Nanobody variants against an Actinomycetes nucleic acid-binding protein

The starting design is a 120-residue nanobody that sits against a nucleic acid-binding protein from Actinomycetes, using all three CDR loops and part of its framework.

Target sequence, possibly one domain of the protein: MGAARYDLPEPDAFTRPYWAAAAEGRLLIRRCADCGRAHHYPREFCPYCWSERVGWEEASGRATLYTWSTVHRNDLPPFGERTPYTAAVVDLAEGPRMMTQVVECAEAELAAGMPLRVTFREGNPVFGPEGESRS

Starting nanobody: QVQLVESGGGMVQPGGSLRLSCAASGFLFYEYVDSWVRRAPGKGPEWVSDIFSVGNSIWYADSVKGRFTISRDNAKNTLYLQMNSLKPEDTALYYCAREEIGGFSFTEHWGQGTQVTVSS

Here is the predicted structure of the unmutated complex.
């Protein structure tokens, strides 16, 4: 095996729309037509009400930082070359929580509740601080 | 190579308690979400609780909030679900699941399940 990649999963038929959208810079989530709730991790049914009437929806890309941890060591390729990096849980504006990374932000500047916006690195959705010039 | 093994199920009367365990092995990633998922007779899967490896964030379904507690022992790589004040509607096959996240959420791995039966 050449250099193994552990940061880019192999899409299957169920997850292919998610990864295709990510390659185009769009973050998808799953929305239940019966209860109206959304979830991020792709599932064939709504985890809240068991409905199979779930569809893809493009998320706004806005989130707030819930919690984080700086990873200083990860021996799996390619993460060893990327340390230190900030692993994070974010709250998407649409409701779901999502495990991701925070980029373009010094560890000392991270704060719970800070506004974030999705960006894409090598086909992976990650989050950075939302720009200040909005207002 | 990856394996999740549930244990701790059984029969209890309403109001009783059980503690489920899920031993994990063979996983490579430091970032993951562990879940307890249950399937009641004639129903689809219901996510009961999640625990994130990052920051130990925890989520509970409304139906179990205040009665169930998820926890993890990282040294033993074991996930727990403490279930108190059990009701007949908690009767289900309980699975643990791990979603490894090597930068992003992808593939769920599942255990075989452990049966919980709450009846008088």
């Amino acid at each position: 095996m050449g250099a193994a990649r552990y940061d880019l999963p192999e899409p299957d038929a169920f997850t292919r729309p998610y990864w295709a959208a990510a390659a185009e810079g769009r973050l998808l989530i799953r929305r239940c037509a019966d209860c109206g709730r959304a979830h991020h991790y792709p599932r064939e049914f709504c985890p809240y009400c068991w409905s199979e009437r779930v569809g893809w929806e493009e998320a706004s890309g806005r989130a707030t930082l819930y919690t984080w941890s700086t990873v200083h060591r990860n021996d799996l390729p390619p993460f060893g070359e990327r340390t230190p990096y900030t692993a994070a849980v974010v709250d998407l504006a649409e409701g779901p929580r999502m495990m991701t990374q925070v980029v373009e932000c010094a560890e000392a500047e991270l704060a719970a509740g800070m506004p974030l916006r999705v960006t894409f690195r090598e086909g992976n959705p990650v989050f950075g601080p939302e720009g200040e010039s909005r207002s | 190579q990856v394996q999740l093994v549930e244990s701790g199920g059984g029969m209890v009367q309403p109001g009783g308690s059980l503690r489920l365990s899920c031993a994990a092995s063979g996983f490579l990633f430091y970032e993951y979400v562990d879940s307890w998922v249950r399937r009641a007779p004639g129903k689809g899967p219901e996510w009961v609780s999640d625990i994130f490896s990052v920051g130990n964030s925890i989520w509970y379904a409304d139906s179990v909030k205040g009665r169930f507690t998820i926890s993890r022992d990282n040294a033993k790589n074991t996930l727990y679900l403490q279930m108190n004040s059990l009701k007949p509607e908690d009767t289900a096959l309980y699975y643990c699941a791990r979603e490894e996240i090597g930068g992003f959420s992808f593939t769920e791995h599942w255990g075989q399940g452990t049966q919980v039966t709450v009846s008088s």

Numbering is sequential along each chain and follows no antibody scheme. The structures and the effects on binding described here are all computed, not measured.

CDR1 lies against target Leu76, Tyr85 and Ala87, while CDR2 covers a strand surface that includes target Tyr66, Trp68, Val89 and Met99. CDR3 reaches target Trp19, Tyr41 and Arg43, and framework residues 45 to 47 rest on the target loop running from Arg43 to Trp50. Each variant is built on the best design so far, called the template.

1. From what the model says, mutating tryptophan 59 to tyrosine likely diminishes binding. This CDR2 tryptophan rests against target Tyr48. The variant has no reliable pose, so the contacts cannot explain why the smaller ring does worse. The starting design remains the template.

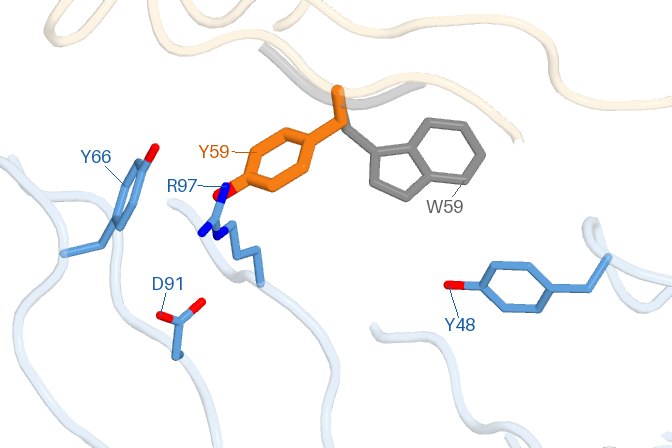
Tryptophan 59 to tyrosine, overlaid on the earlier pose near target Tyr48 and Tyr66, with the old side chain gray, the new one orange and target residues blue. Here and below, any dashes link polar atoms that lie close in one sampled model; some don't hold up in repeat predictions, and the text doesn't count them.

2. The variant combining phenylalanine 29 to isoleucine, tyrosine 30 to glutamine and glutamate 31 to tyrosine looks like a far worse binder than the template in the prediction. The original CDR1 rings touch target Tyr6, Leu76 and Asn74, and Glu31 hydrogen-bonds to target Tyr85. Losing both rings and the carboxylate may unseat the loop, but the new pose is uncertain and no single mutation can be blamed.

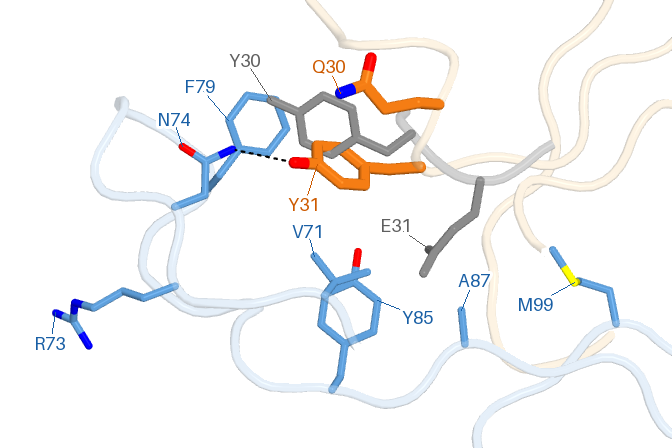
Glutamate 31 to tyrosine and tyrosine 30 to glutamine, near target Asn74, Tyr85 and Ala87.

3. Following mutation of glycine 103 to glutamate, predicted binding is enhanced. The CDR3 glycine only grazes target Phe79, whereas glutamate forms a salt bridge with target Arg82 and leans on Asn124. That pairing plausibly outweighs repulsion from nearby target Glu122. Elsewhere, binder Tyr30 gains a hydrogen bond to the backbone of target Arg73, and binder Ser57 gains one to target Arg97. This becomes the template.

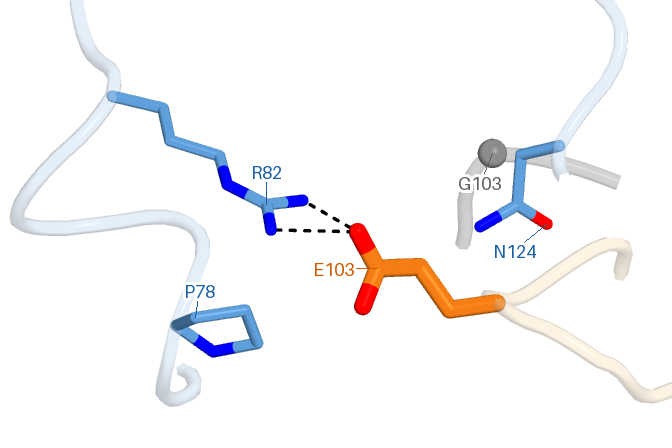
Glycine 103 to glutamate near target Pro78, Arg82 and Asn124, with the old binder overlaid on the new pose.

4. With leucine 28 to isoleucine, glutamate 31 to leucine and isoleucine 101 to phenylalanine, computed affinity turns out much lower. In the template, Leu28 touches target Leu76, Glu31 bonds to target Tyr85, and Ile101 in CDR3 meets target Met99. Leucine cannot make that hydrogen bond and phenylalanine may crowd its site, though without a dependable pose these are guesses.

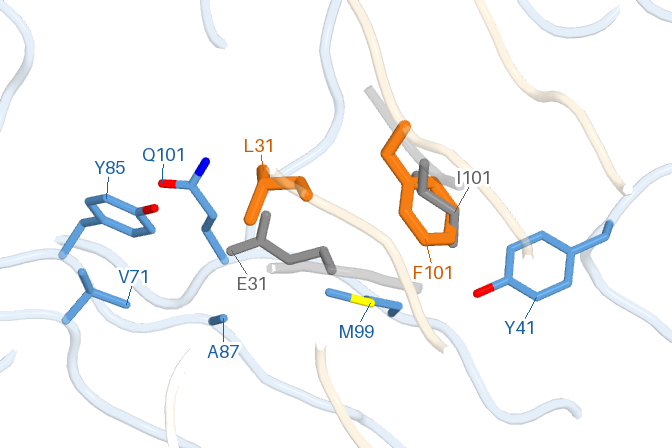
Glutamate 31 to leucine and isoleucine 101 to phenylalanine, near target Tyr41, Tyr85 and Met99.

5. With glutamate 31 to methionine alone, interaction with the target is expected to be disfavoured. Methionine keeps contact with target Ala87 and Met99 and adds Thr100 and Gln101, but loses target Tyr85, hydrogen bond included. The extra packing apparently does not repay the lost polar contact, and Glu31 stays.

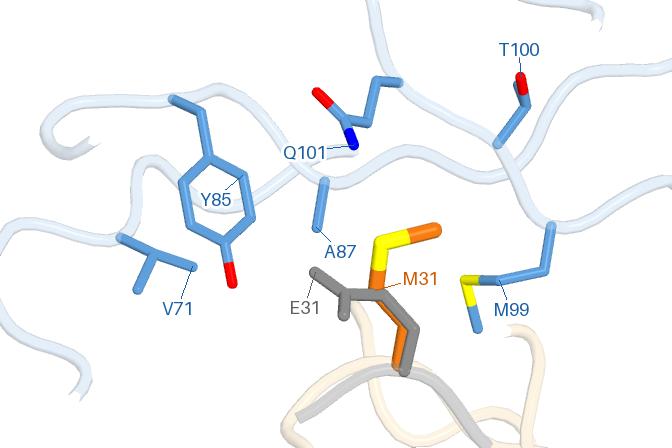
Glutamate 31 to methionine among target Tyr85, Ala87, Met99, Thr100 and Gln101.

6. According to the model, combining serine 57 to proline, glutamate 99 to leucine and threonine 107 to glutamine likely enhances binding. In CDR2, proline trades serine's hydrogen bond to target Arg97 for packing against it, keeps target Tyr66 and Val89, and adds Thr67. In CDR3, Leu99 stays on target Tyr41 without glutamate's salt bridge to target Arg43, and position 107 loses its backbone hydrogen bond to that tyrosine. Better nonpolar fit may offset these polar losses, but the credit cannot be divided. All three mutations enter the template.

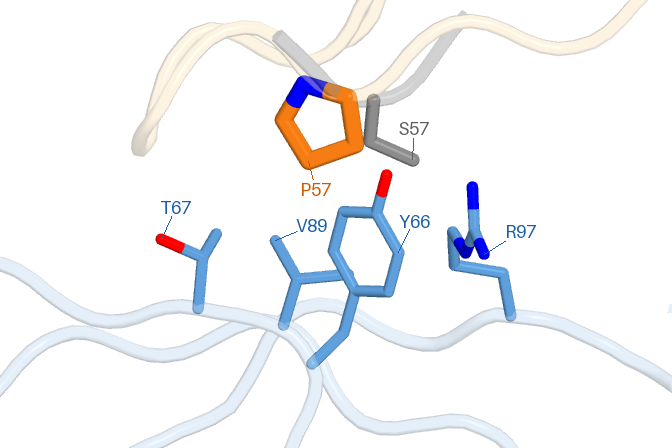
Serine 57 to proline beside target Tyr66, Thr67, Val89 and Arg97.

7. The variant with glutamate 31 to tryptophan, valine 54 to methionine and glutamate 103 to phenylalanine is modelled as a far worse binder than the template. It cannot be placed with confidence. Beforehand, Glu31 touches target Ala87 and Met99, and Val54 in CDR2 nestles among those residues and target Trp68, Ala88 and Val89. Larger side chains may not fit there, and Phe103 cannot keep the salt bridge to target Arg82.

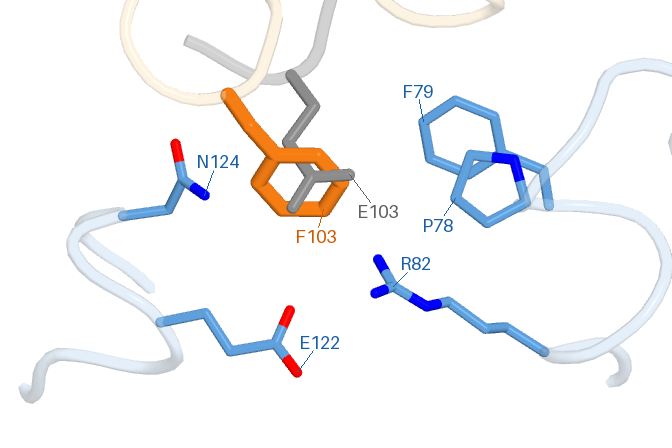
Glutamate 103 to phenylalanine near target Phe79, Arg82 and Glu122.

8. After mutation of proline 57 to isoleucine, predicted binding is reduced. Isoleucine still meets target Tyr66, Val89 and Arg97 but loses Thr67, and binder Val54 comes away from target Trp68. Hydrophobicity alone seems insufficient, perhaps because proline's ring also holds the CDR2 backbone in a useful shape.

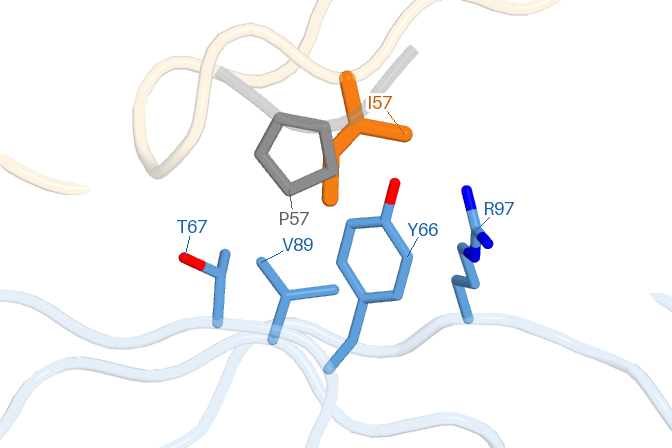
Proline 57 to isoleucine beside target Tyr66, Thr67, Val89 and Arg97.

9. Computed affinity following proline 57 to glutamine turns out much lower. Glutamine retains only target Arg97, giving up Tyr66, Thr67 and Val89. A flexible polar side chain probably supplies neither proline's rigidity nor the nonpolar surface that isoleucine offers. Pro57 stays.

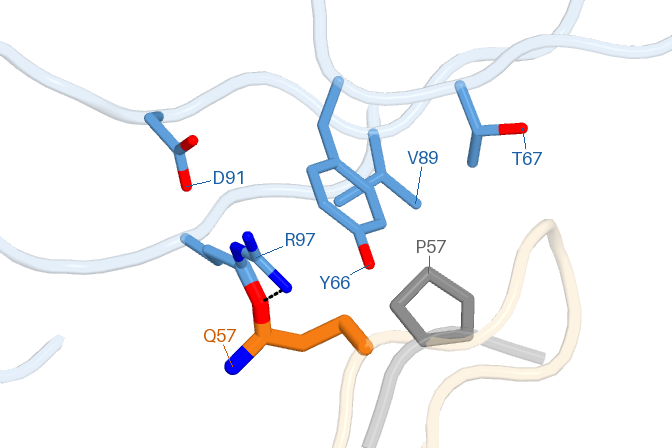
Proline 57 to glutamine near target Tyr66, Val89, Asp91 and Arg97.

10. With isoleucine 58 to threonine, interaction with the target is predicted to be favoured. Either side chain at this CDR2 position only brushes target Arg97, so the contacts do not explain the gain. The smaller, more polar threonine is carried forward.

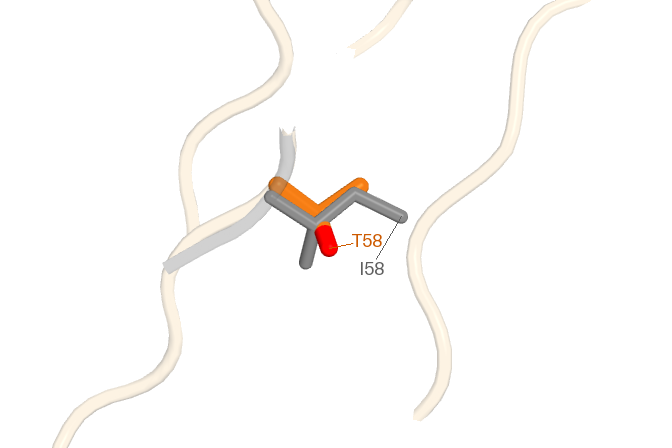
Isoleucine 58 to threonine, with no target residue close enough to draw.

11. Going by the model, phenylalanine 52 to valine likely diminishes binding. The CDR2 ring spans target Val89, Arg97 and Met99, while valine reaches only Val89. New contacts elsewhere, such as binder Val33 on target Tyr41, do not appear to compensate for the lost coverage.

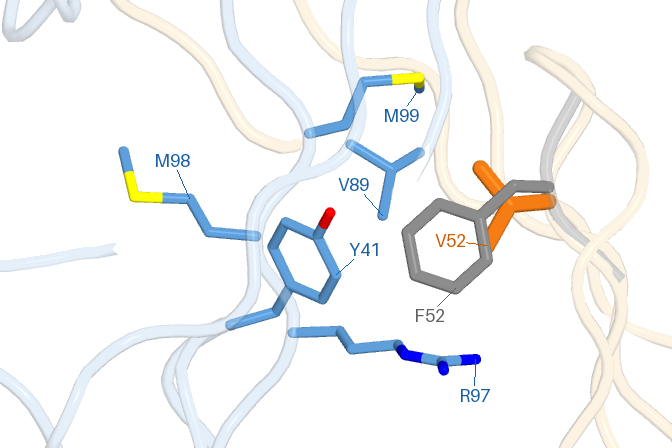
Phenylalanine 52 to valine near target Val89, Arg97 and Met99.

12. The tryptophan 59 to glycine variant looks, as modelled, like neither a better nor a worse binder than the template. Glycine loses the contact with target Tyr48, but binder Trp47 picks it up while leaving target Arg43, which may cushion the loss. Since the whole side chain can go here, reduced size is a doubtful explanation for the tyrosine result on the starting design. The template keeps Trp59.

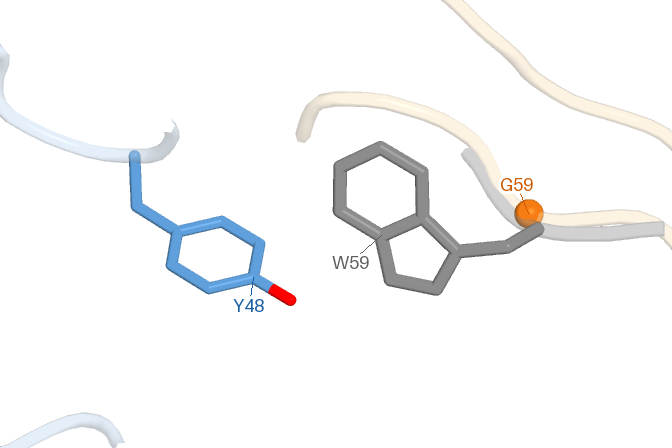
Tryptophan 59 to glycine beside target Tyr48.

13. Following valine 33 to aspartate, predicted binding is sharply reduced. This CDR1 valine lightly touches target Tyr41 and Met99, and aspartate skims only Met99. The pose shifts, and the framework loses contacts, including the backbone hydrogen bond between binder Pro45 and target Trp50. A charge may be poorly tolerated in such nonpolar surroundings.

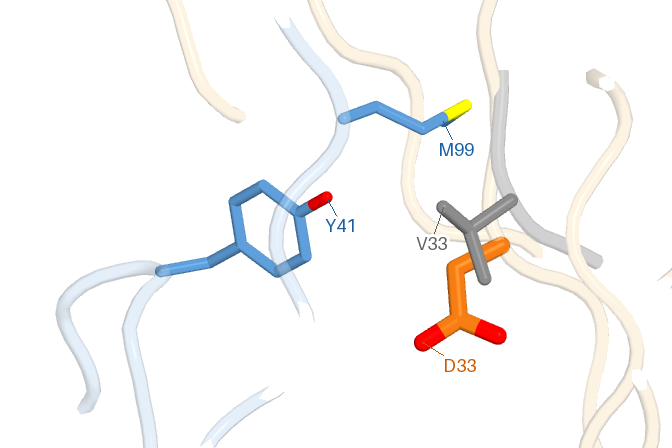
Valine 33 to aspartate near target Tyr41 and Met99.

14. Modelled affinity after valine 33 to tryptophan turns out far lower. Tryptophan makes fuller contact with target Met99, but the pose moves again: binder Pro45 loses its hydrogen bond to target Trp50, binder Glu46 leaves that residue, and binder Phe52 leaves target Arg97. The bulky ring probably gains its local contact at the expense of the overall seating.

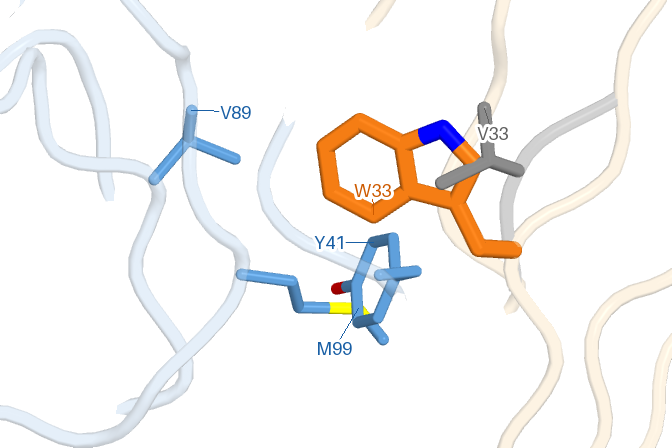
Valine 33 to tryptophan near target Tyr41, Val89 and Met99.

15. With phenylalanine 106 to valine, interaction with the target is expected to be disfavoured. The CDR3 ring lies among target Tyr18, Trp19, Tyr41 and Pro42, of which valine keeps only Tyr41. Binder Glu103 and Phe104 pick up contacts with target Asp7, but these seemingly cannot make up for leaving the aromatic patch underfilled.

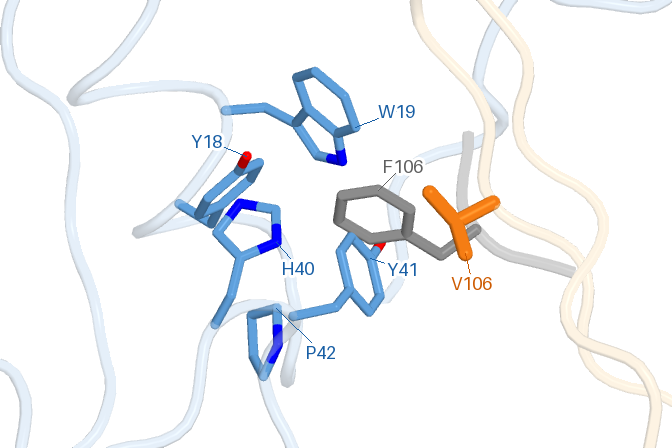
Phenylalanine 106 to valine among target Tyr18, Trp19, Tyr41 and Pro42.

The best design overall is variant 10, which carries serine 57 to proline, isoleucine 58 to threonine, glutamate 99 to leucine, glycine 103 to glutamate and threonine 107 to glutamine. It is predicted to bind far better than the start, with moderate confidence in the modelled interface.

Final nanobody: QVQLVESGGGMVQPGGSLRLSCAASGFLFYEYVDSWVRRAPGKGPEWVSDIFSVGNPTWYADSVKGRFTISRDNAKNTLYLQMNSLKPEDTALYYCARLEIGEFSFQEHWGQGTQVTVSS

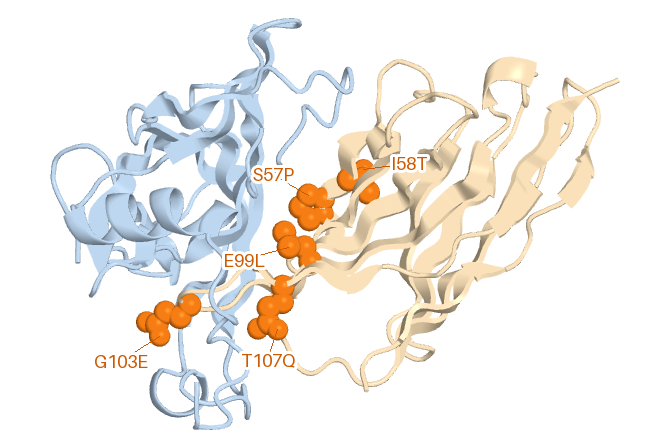
The final complex, with the target pale blue, the binder pale orange and side chains that differ from the start as orange spheres.

Against this target, the predictions favour close nonpolar packing supported by well-placed acidic side chains. Binder positions 52 and 106 prefer phenylalanine to valine, the first covering target Val89 and Met99 and the second meeting target Tyr18, Trp19 and Tyr41. Position 57 prefers proline to isoleucine and especially to glutamine. Glutamate suits position 103, opposite target Arg82, and position 31, near target Tyr85. Threonine is favoured at 58 for reasons that remain unclear.

Binder Val54, Leu99, Phe104, Glu108 and framework residues 45 to 47 also carry the modelled interface, though none is tested alone. The predictions argue against shrinking the rings at 52 and 106, replacing Glu31 with a hydrophobic residue, and putting an acid or a bulky ring at 33, where a small nonpolar side chain appears to preserve the pose.